# Nanobody replacements against the BRCT domain of a DNA ligase

The target is the BRCT domain of DNA ligase from Methylacidiphilum infernorum.

Target sequence: ASSGTLSGKTFVITGTLSEPRESIAQKIISKGGRVSNSLSRKTSYLVVGSDPGSKLQEAKKLGIPLINEQELLEMLHGG

Starting nanobody, numbered sequentially rather than by an antibody scheme: QVQLQESGGGLVQAGGSLRLSCAASGNISIRSASGWYRQAPGKEREFVAAIFRSGRTNYADSVKGRFTISRDNAKNTVYLQMNSLKPEDTAVYYCASGFNTYWGQGTQVTVSS

Backbone model:
């Protein structure tokens, strides 16, 4: 059975966040989400930190919605 | 009963405009990341626009400059103003809220050439 509020959602992280990427990834996973290193049309959100690389433009081309760290934290806290 | 209710769809000529509405009821709040997605026959559902708690907006490149998302917190309603419509915009448009946790049933938009 599925569990966690982020079940079925896949995230990709680009740029620098206020916490290490592994810490952020573990928070996402603890809520049932998945974290991937590459974008696809199945990616739910691109998490955009400071100084993002080429993934920002790729996400725009794929039509993937962009969230910042504050929005991710809001999502992690149940909304 | 808790739901998201879309309205405002219909048939319009290319170059025309439509305004979609998404009213949330029950426990659903439109404040936590609400948005619009669309699905044309035979295609995957694709992102159109989102509005976040801060008021920040995010648009798919294909609609940027033509569509505007907004919301009215007092009415618990999210809007999509669609201008300069093209036949390629023909799709069922779905409202989502709660960072895509809640979805409406969809409203058909058909743009004739």

All structures and binding effects here are a model's predictions, plausible guesses that have not been measured.

## 1. F52P

Problem: What does F52P, in the nanobody's CDR2, do to the starting design, our first baseline?

Solution: It is computed to be strongly unfavorable. Phe52 rests against the target's Ile67 and Glu71, whereas the proline variant cannot be placed reliably. Proline removes the aromatic surface and constrains the backbone, and either could be responsible.

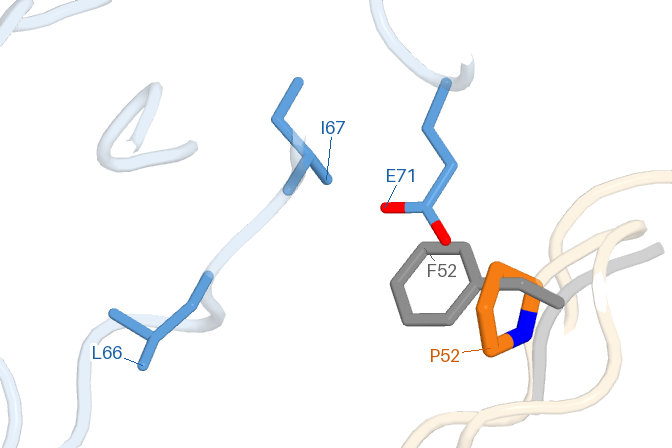
F52P overlaid on the baseline pose near Leu66, Ile67 and Glu71, with the old side chain gray, the new one orange and target residues blue. Throughout, dashed lines are the polar contacts of just the one model drawn; the discussion ignores those that don't recur across predictions.

## 2. S32R/R53T/F99W

Problem: How does S32R/R53T/F99W, with one replacement in each CDR, compare?

Solution: The combination is computed to be unfavorable. Ser32 hydrogen-bonds to the target's Glu74 and Gly79 backbone, which Arg32 only grazes. Thr53 offers Glu74 a hydrogen bond in place of Arg53's salt bridge. Trp99 reaches the target's Lys9, Tyr45, Glu71 and Gly79 and retains Met75, but loses Phe99's contact with Glu74. All three thus loosen contact with Glu74, a plausible shared cost.

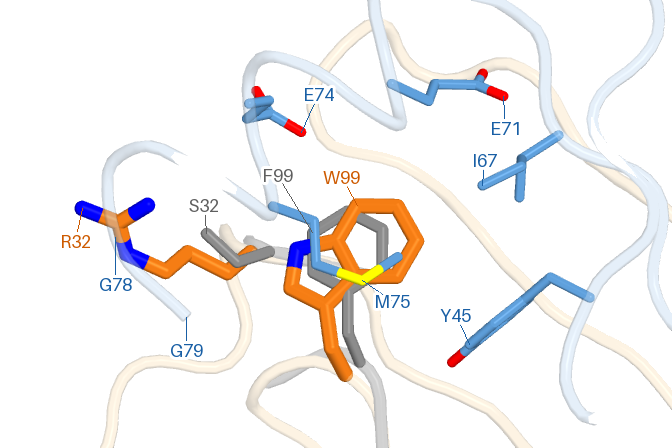
F99W and S32R with target residues including Tyr45, Glu74, Met75 and Gly79.

## 3. F52D

Problem: What happens when F52D puts an acid in CDR2?

Solution: The replacement is computed to be highly unfavorable, leaving no dependable binding pose. Aspartate probably cannot cover the target's Ile67 as the ring does, and its charge may repel the target's Glu71.

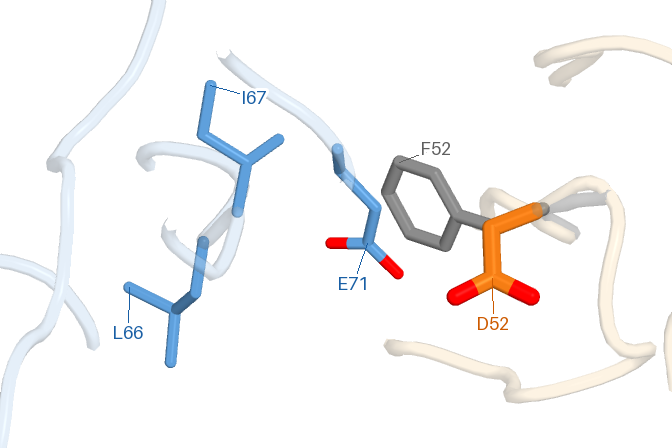
F52D overlaid on the baseline pose beside the target's Leu66, Ile67 and Glu71.

## 4. N100A

Problem: What follows from shortening a CDR3 side chain with N100A?

Solution: This is computed to be favorable and becomes the baseline. Asn100 and Ala100 both merely brush the target's Lys9 and Tyr45, but neighboring Phe99 gains backbone hydrogen bonds to both. Removing asparagine may let the loop settle against the target.

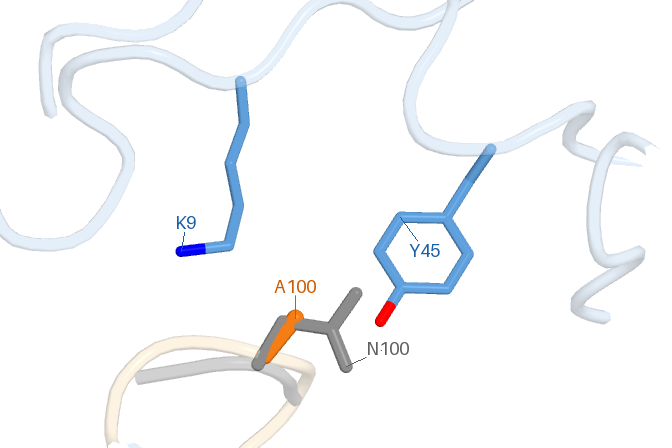
N100A beside the target's Lys9 and Tyr45.

## 5. T101L

Problem: How does the design respond to T101L, one step along CDR3?

Solution: Leucine is computed to be very unfavorable. Thr101 hydrogen-bonds to the target's Lys9, while the variant has no trustworthy pose. Leucine's side chain cannot form that bond and may suit these polar surroundings poorly, though the cause is uncertain.

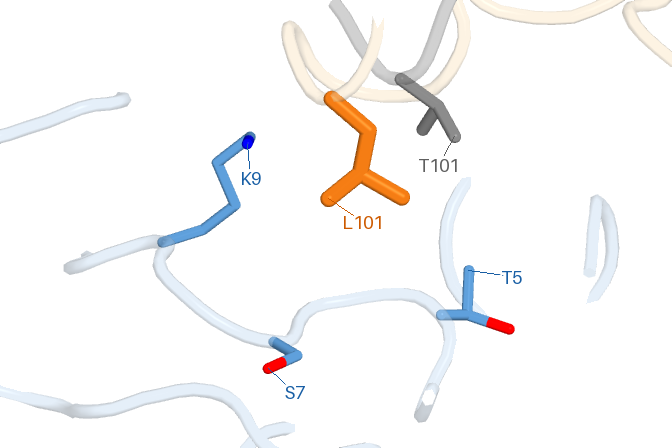
T101L near the target's Thr5, Ser7 and Lys9.

## 6. G98N/F99Y/T101R

Problem: What is the effect of reworking CDR3 with G98N/F99Y/T101R?

Solution: Together they are computed to be favorable, and all three enter the baseline. Asn98 skims the target's Gly79, where glycine had no stable contact. Tyr99 keeps the ring's contacts with the target's Tyr45, Glu71, Glu74 and Met75, reaches Gly79, and adds hydrogen bonds to Glu74 and the Glu71 backbone, while losing the one to Lys9. Arg101 leans on the target's Thr5 instead of bonding to Lys9, so Thr101's bond is evidently dispensable. No single replacement can be credited.

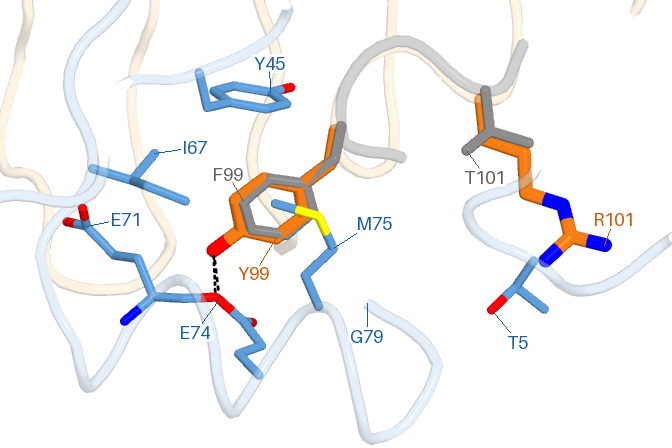
F99Y and T101R with target residues including Thr5, Tyr45, Glu71, Glu74 and Met75.

## 7. S32R/F52Y/R101M

Problem: How does S32R/F52Y/R101M, spread over the three CDRs, fare?

Solution: The candidate is computed to be unfavorable. Arg32 trades serine's bond to the target's Gly79 backbone for one to the Glu74 backbone. Tyr52 keeps the ring contacts and adds a bond to the target's Leu66 backbone, while Met101 nearly lets go of the target's Thr5. Arg53 and Tyr99 also lose Gly79, so a looser hold on the target's C-terminus may contribute.

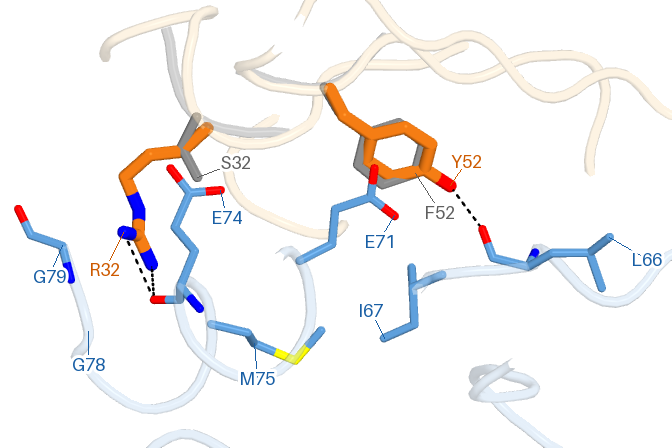
F52Y and S32R with target residues including Leu66, Ile67, Glu74 and Gly79.

## 8. N58E/Y99R/R101K

Problem: What results from N58E/Y99R/R101K, which places charged replacements in CDR2 and CDR3?

Solution: This set is computed to be strongly unfavorable. The nanobody shifts, and Arg99 holds only the target's Gly78, abandoning tyrosine's broad patch. Lys101 leaves the target's Thr5 for a faint contact with Gly4, and Arg53 loses its salt bridge to the target's Glu74. Glu58 preserves asparagine's bond to the target's Leu66 backbone. Losing the ring is a likely cause, but it is not isolated here.

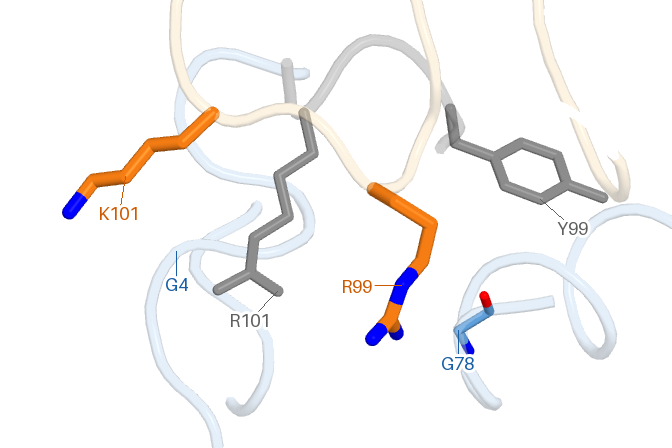
Y99R and R101K near the target's Gly4 and Gly78, with the old binder overlaid on the new pose.

## 9. N58Q

Problem: What does lengthening a CDR2 amide with N58Q do?

Solution: Glutamine is computed to be favorable and joins the baseline. Like Asn58, it lies against the target's Leu66 and hydrogen-bonds to its backbone, but it also reaches Pro65. The extra methylene seems to add packing without sacrificing the polar bond.

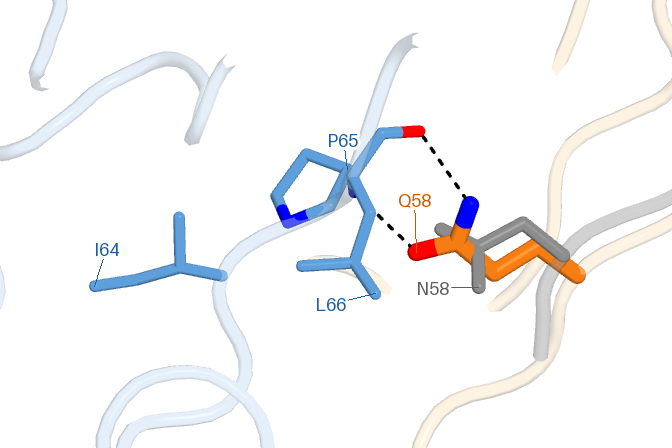
N58Q beside the target's Ile64, Pro65 and Leu66.

## 10. A100K

Problem: How does a positive charge in CDR3, from A100K, affect the design?

Solution: The replacement is computed to be about neutral, so alanine stays. Lys100 meets the target's Tyr45 and bonds to its Ser44 backbone, but Ala100's backbone bond to Lys9 disappears. Tyr99's bond to Tyr45 and Arg101's contact with Thr5 go too. Gains and losses appear to cancel.

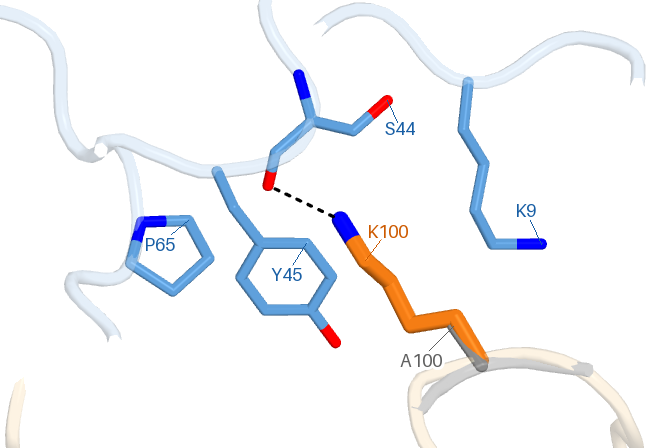
A100K with the target's Lys9, Ser44, Tyr45 and Pro65.

## 11. Y99F

Problem: What happens when Y99F removes a hydroxyl from CDR3?

Solution: It is computed to make little difference, and tyrosine is retained. Phe99 loses the hydrogen bonds to the target's Glu71 and Glu74 but keeps all the packing, while the nanobody's Ser32 picks up a bond to Glu74. The ring apparently matters more than its hydroxyl.

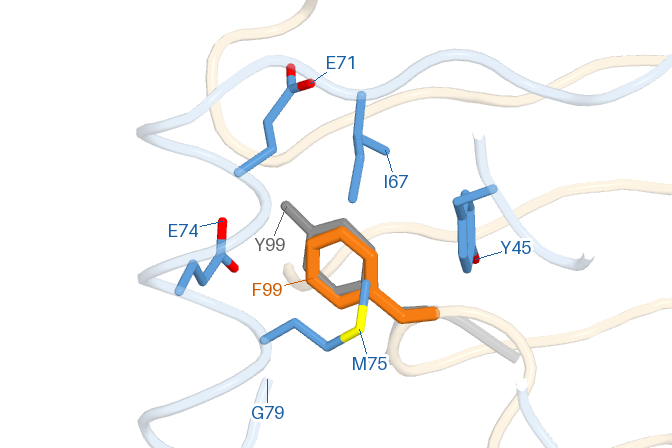
Y99F among the target's Tyr45, Ile67, Glu71, Glu74, Met75 and Gly79.

## 12. A100E

Problem: How does a negative charge in CDR3, from A100E, compare?

Solution: Glutamate is computed to be essentially neutral and is not adopted. It replaces alanine's backbone bond to the target's Lys9 with a salt bridge and engages the target's Tyr45. However, Tyr99 gives up Tyr45 and bonds to Lys9 instead. As with lysine, contacts seem to be redistributed without net gain.

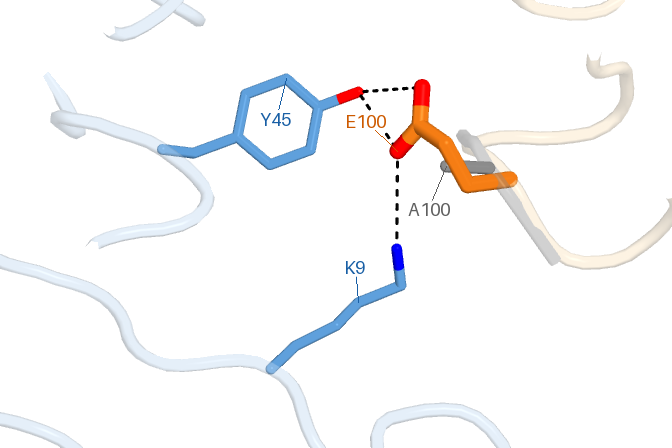
A100E beside the target's Lys9 and Tyr45.

## 13. N98I

Problem: What comes of N98I, a branched hydrophobic replacement in CDR3?

Solution: It is computed to be highly unfavorable. Asn98 hardly contacts the target's Gly78 and Gly79, whereas Ile98 presses against Tyr45 and Met75 and takes over the backbone bond to Tyr45. Tyr99 loses Tyr45 and its bond to the target's Glu71 backbone. Isoleucine seems to displace its more valuable neighbor.

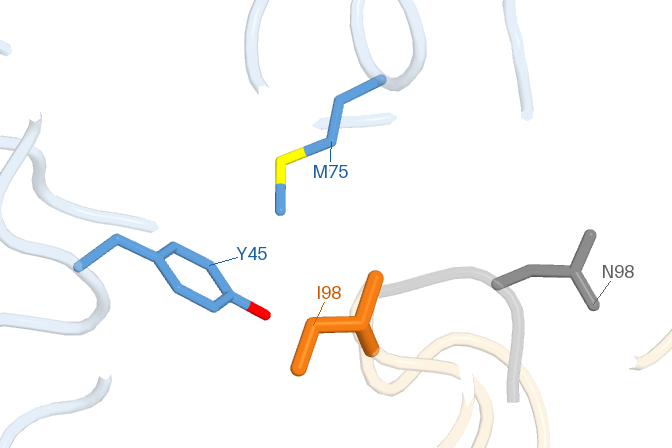
N98I near the target's Tyr45 and Met75, with the old binder overlaid on the new pose.

## 14. R56Y

Problem: What does exchanging a CDR2 charge for a ring, R56Y, do?

Solution: The exchange is computed to be unfavorable. Arg56 forms a salt bridge with the target's Glu71 and a hydrogen bond to its Leu66 backbone; Tyr56 makes no lasting contact. Gln58 and Tyr99 also shed contacts, suggesting that arginine steadies the wider interface.

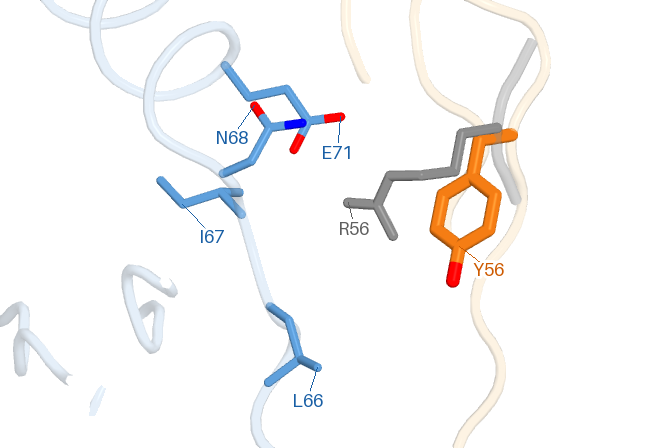
R56Y with the target's Leu66, Ile67, Asn68 and Glu71.

## 15. Q58M

Problem: How does Q58M, a nonpolar replacement of similar length in CDR2, fare?

Solution: Methionine is computed to be unfavorable. It still lies against the target's Pro65 and Leu66 but lacks glutamine's hydrogen bond to the Leu66 backbone. This position appears to need a polar tip as well as reach.

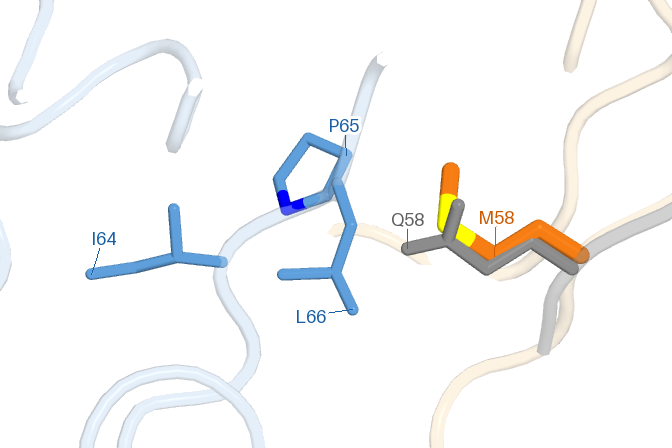
Q58M beside the target's Ile64, Pro65 and Leu66.

## 16. F52K

Problem: What is the effect of a positive charge in CDR2, from F52K?

Solution: This candidate is computed to be unfavorable. Lys52 gains a salt bridge to the target's Glu71 and a bond to its Leu66 backbone, but gives up Ile67, and Arg56 loses its own bond to Leu66. Lysine probably duplicates arginine's job while leaving the ring's undone.

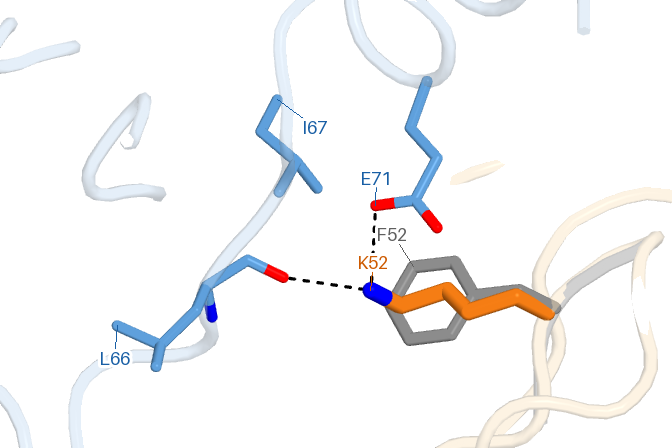
F52K beside the target's Leu66, Ile67 and Glu71.

## 17. F52W

Problem: What happens when F52W enlarges the CDR2 ring?

Solution: Tryptophan is computed to be very unfavorable. It keeps phenylalanine's contacts with the target's Ile67 and Glu71 and adds Tyr45, so the contacts do not explain the result. Crowding is one possibility.

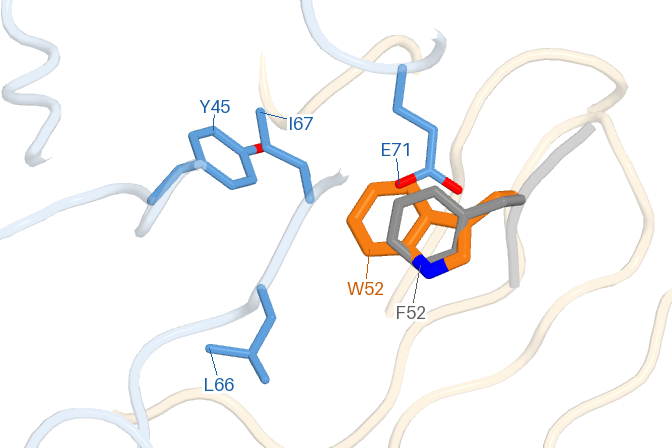
F52W with the target's Tyr45, Leu66, Ile67 and Glu71.

## 18. Y99W

Problem: How does enlarging the CDR3 ring with Y99W compare?

Solution: The replacement is computed to be unfavorable. Trp99 still covers the target's Tyr45, Glu71 and Met75 and bonds to the Gly79 backbone, but loses Glu74 and the bond to Glu71. Arg53's salt bridge to Glu74 also breaks, suggesting that the larger ring disturbs this corner.

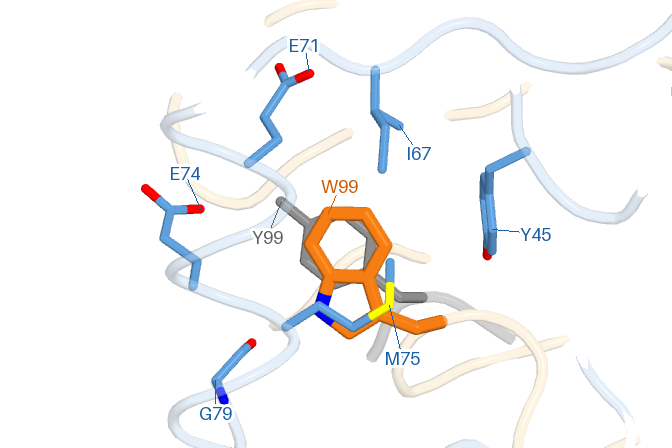
Y99W among the target's Tyr45, Ile67, Glu71, Glu74, Met75 and Gly79.

## What the predictions favor

The best design is candidate 9, carrying N58Q/G98N/F99Y/N100A/T101R. It is computed to be far more favorable than the start, with a confidently predicted interface.

Final sequence: QVQLQESGGGLVQAGGSLRLSCAASGNISIRSASGWYRQAPGKEREFVAAIFRSGRTQYADSVKGRFTISRDNAKNTVYLQMNSLKPEDTAVYYCASNYARYWGQGTQVTVSS

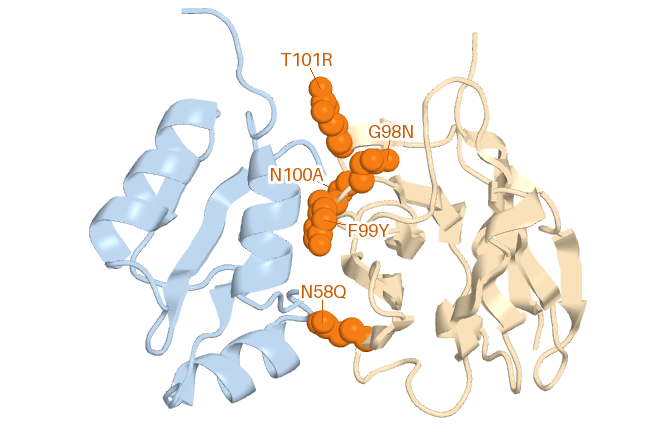
The final complex, with the target pale blue, the nanobody pale orange and side chains that differ from the start as orange spheres.

The predictions favor two six-membered aromatic rings on the nanobody: Phe52 against the target's Ile67 and Glu71, and tyrosine or phenylalanine at 99 across the target's Tyr45, Glu71, Glu74 and Met75. Beside them, Arg53 and Arg56 pair with the target's Glu74 and Glu71, and Gln58 supplies both the length to reach the target's Pro65 and an amide for the Leu66 backbone. At the edges, Ser32 bonds to the target's Gly79 and Arg101 rests on its Thr5. Nanobody position 100 accepts alanine, lysine or glutamate about equally.

The predictions disfavor tryptophan at either ring position, proline or a charge at 52, tyrosine at 56, methionine at 58, isoleucine at 98 and leucine at 101. New contacts seem to help little when they displace those that the rings and arginines already make.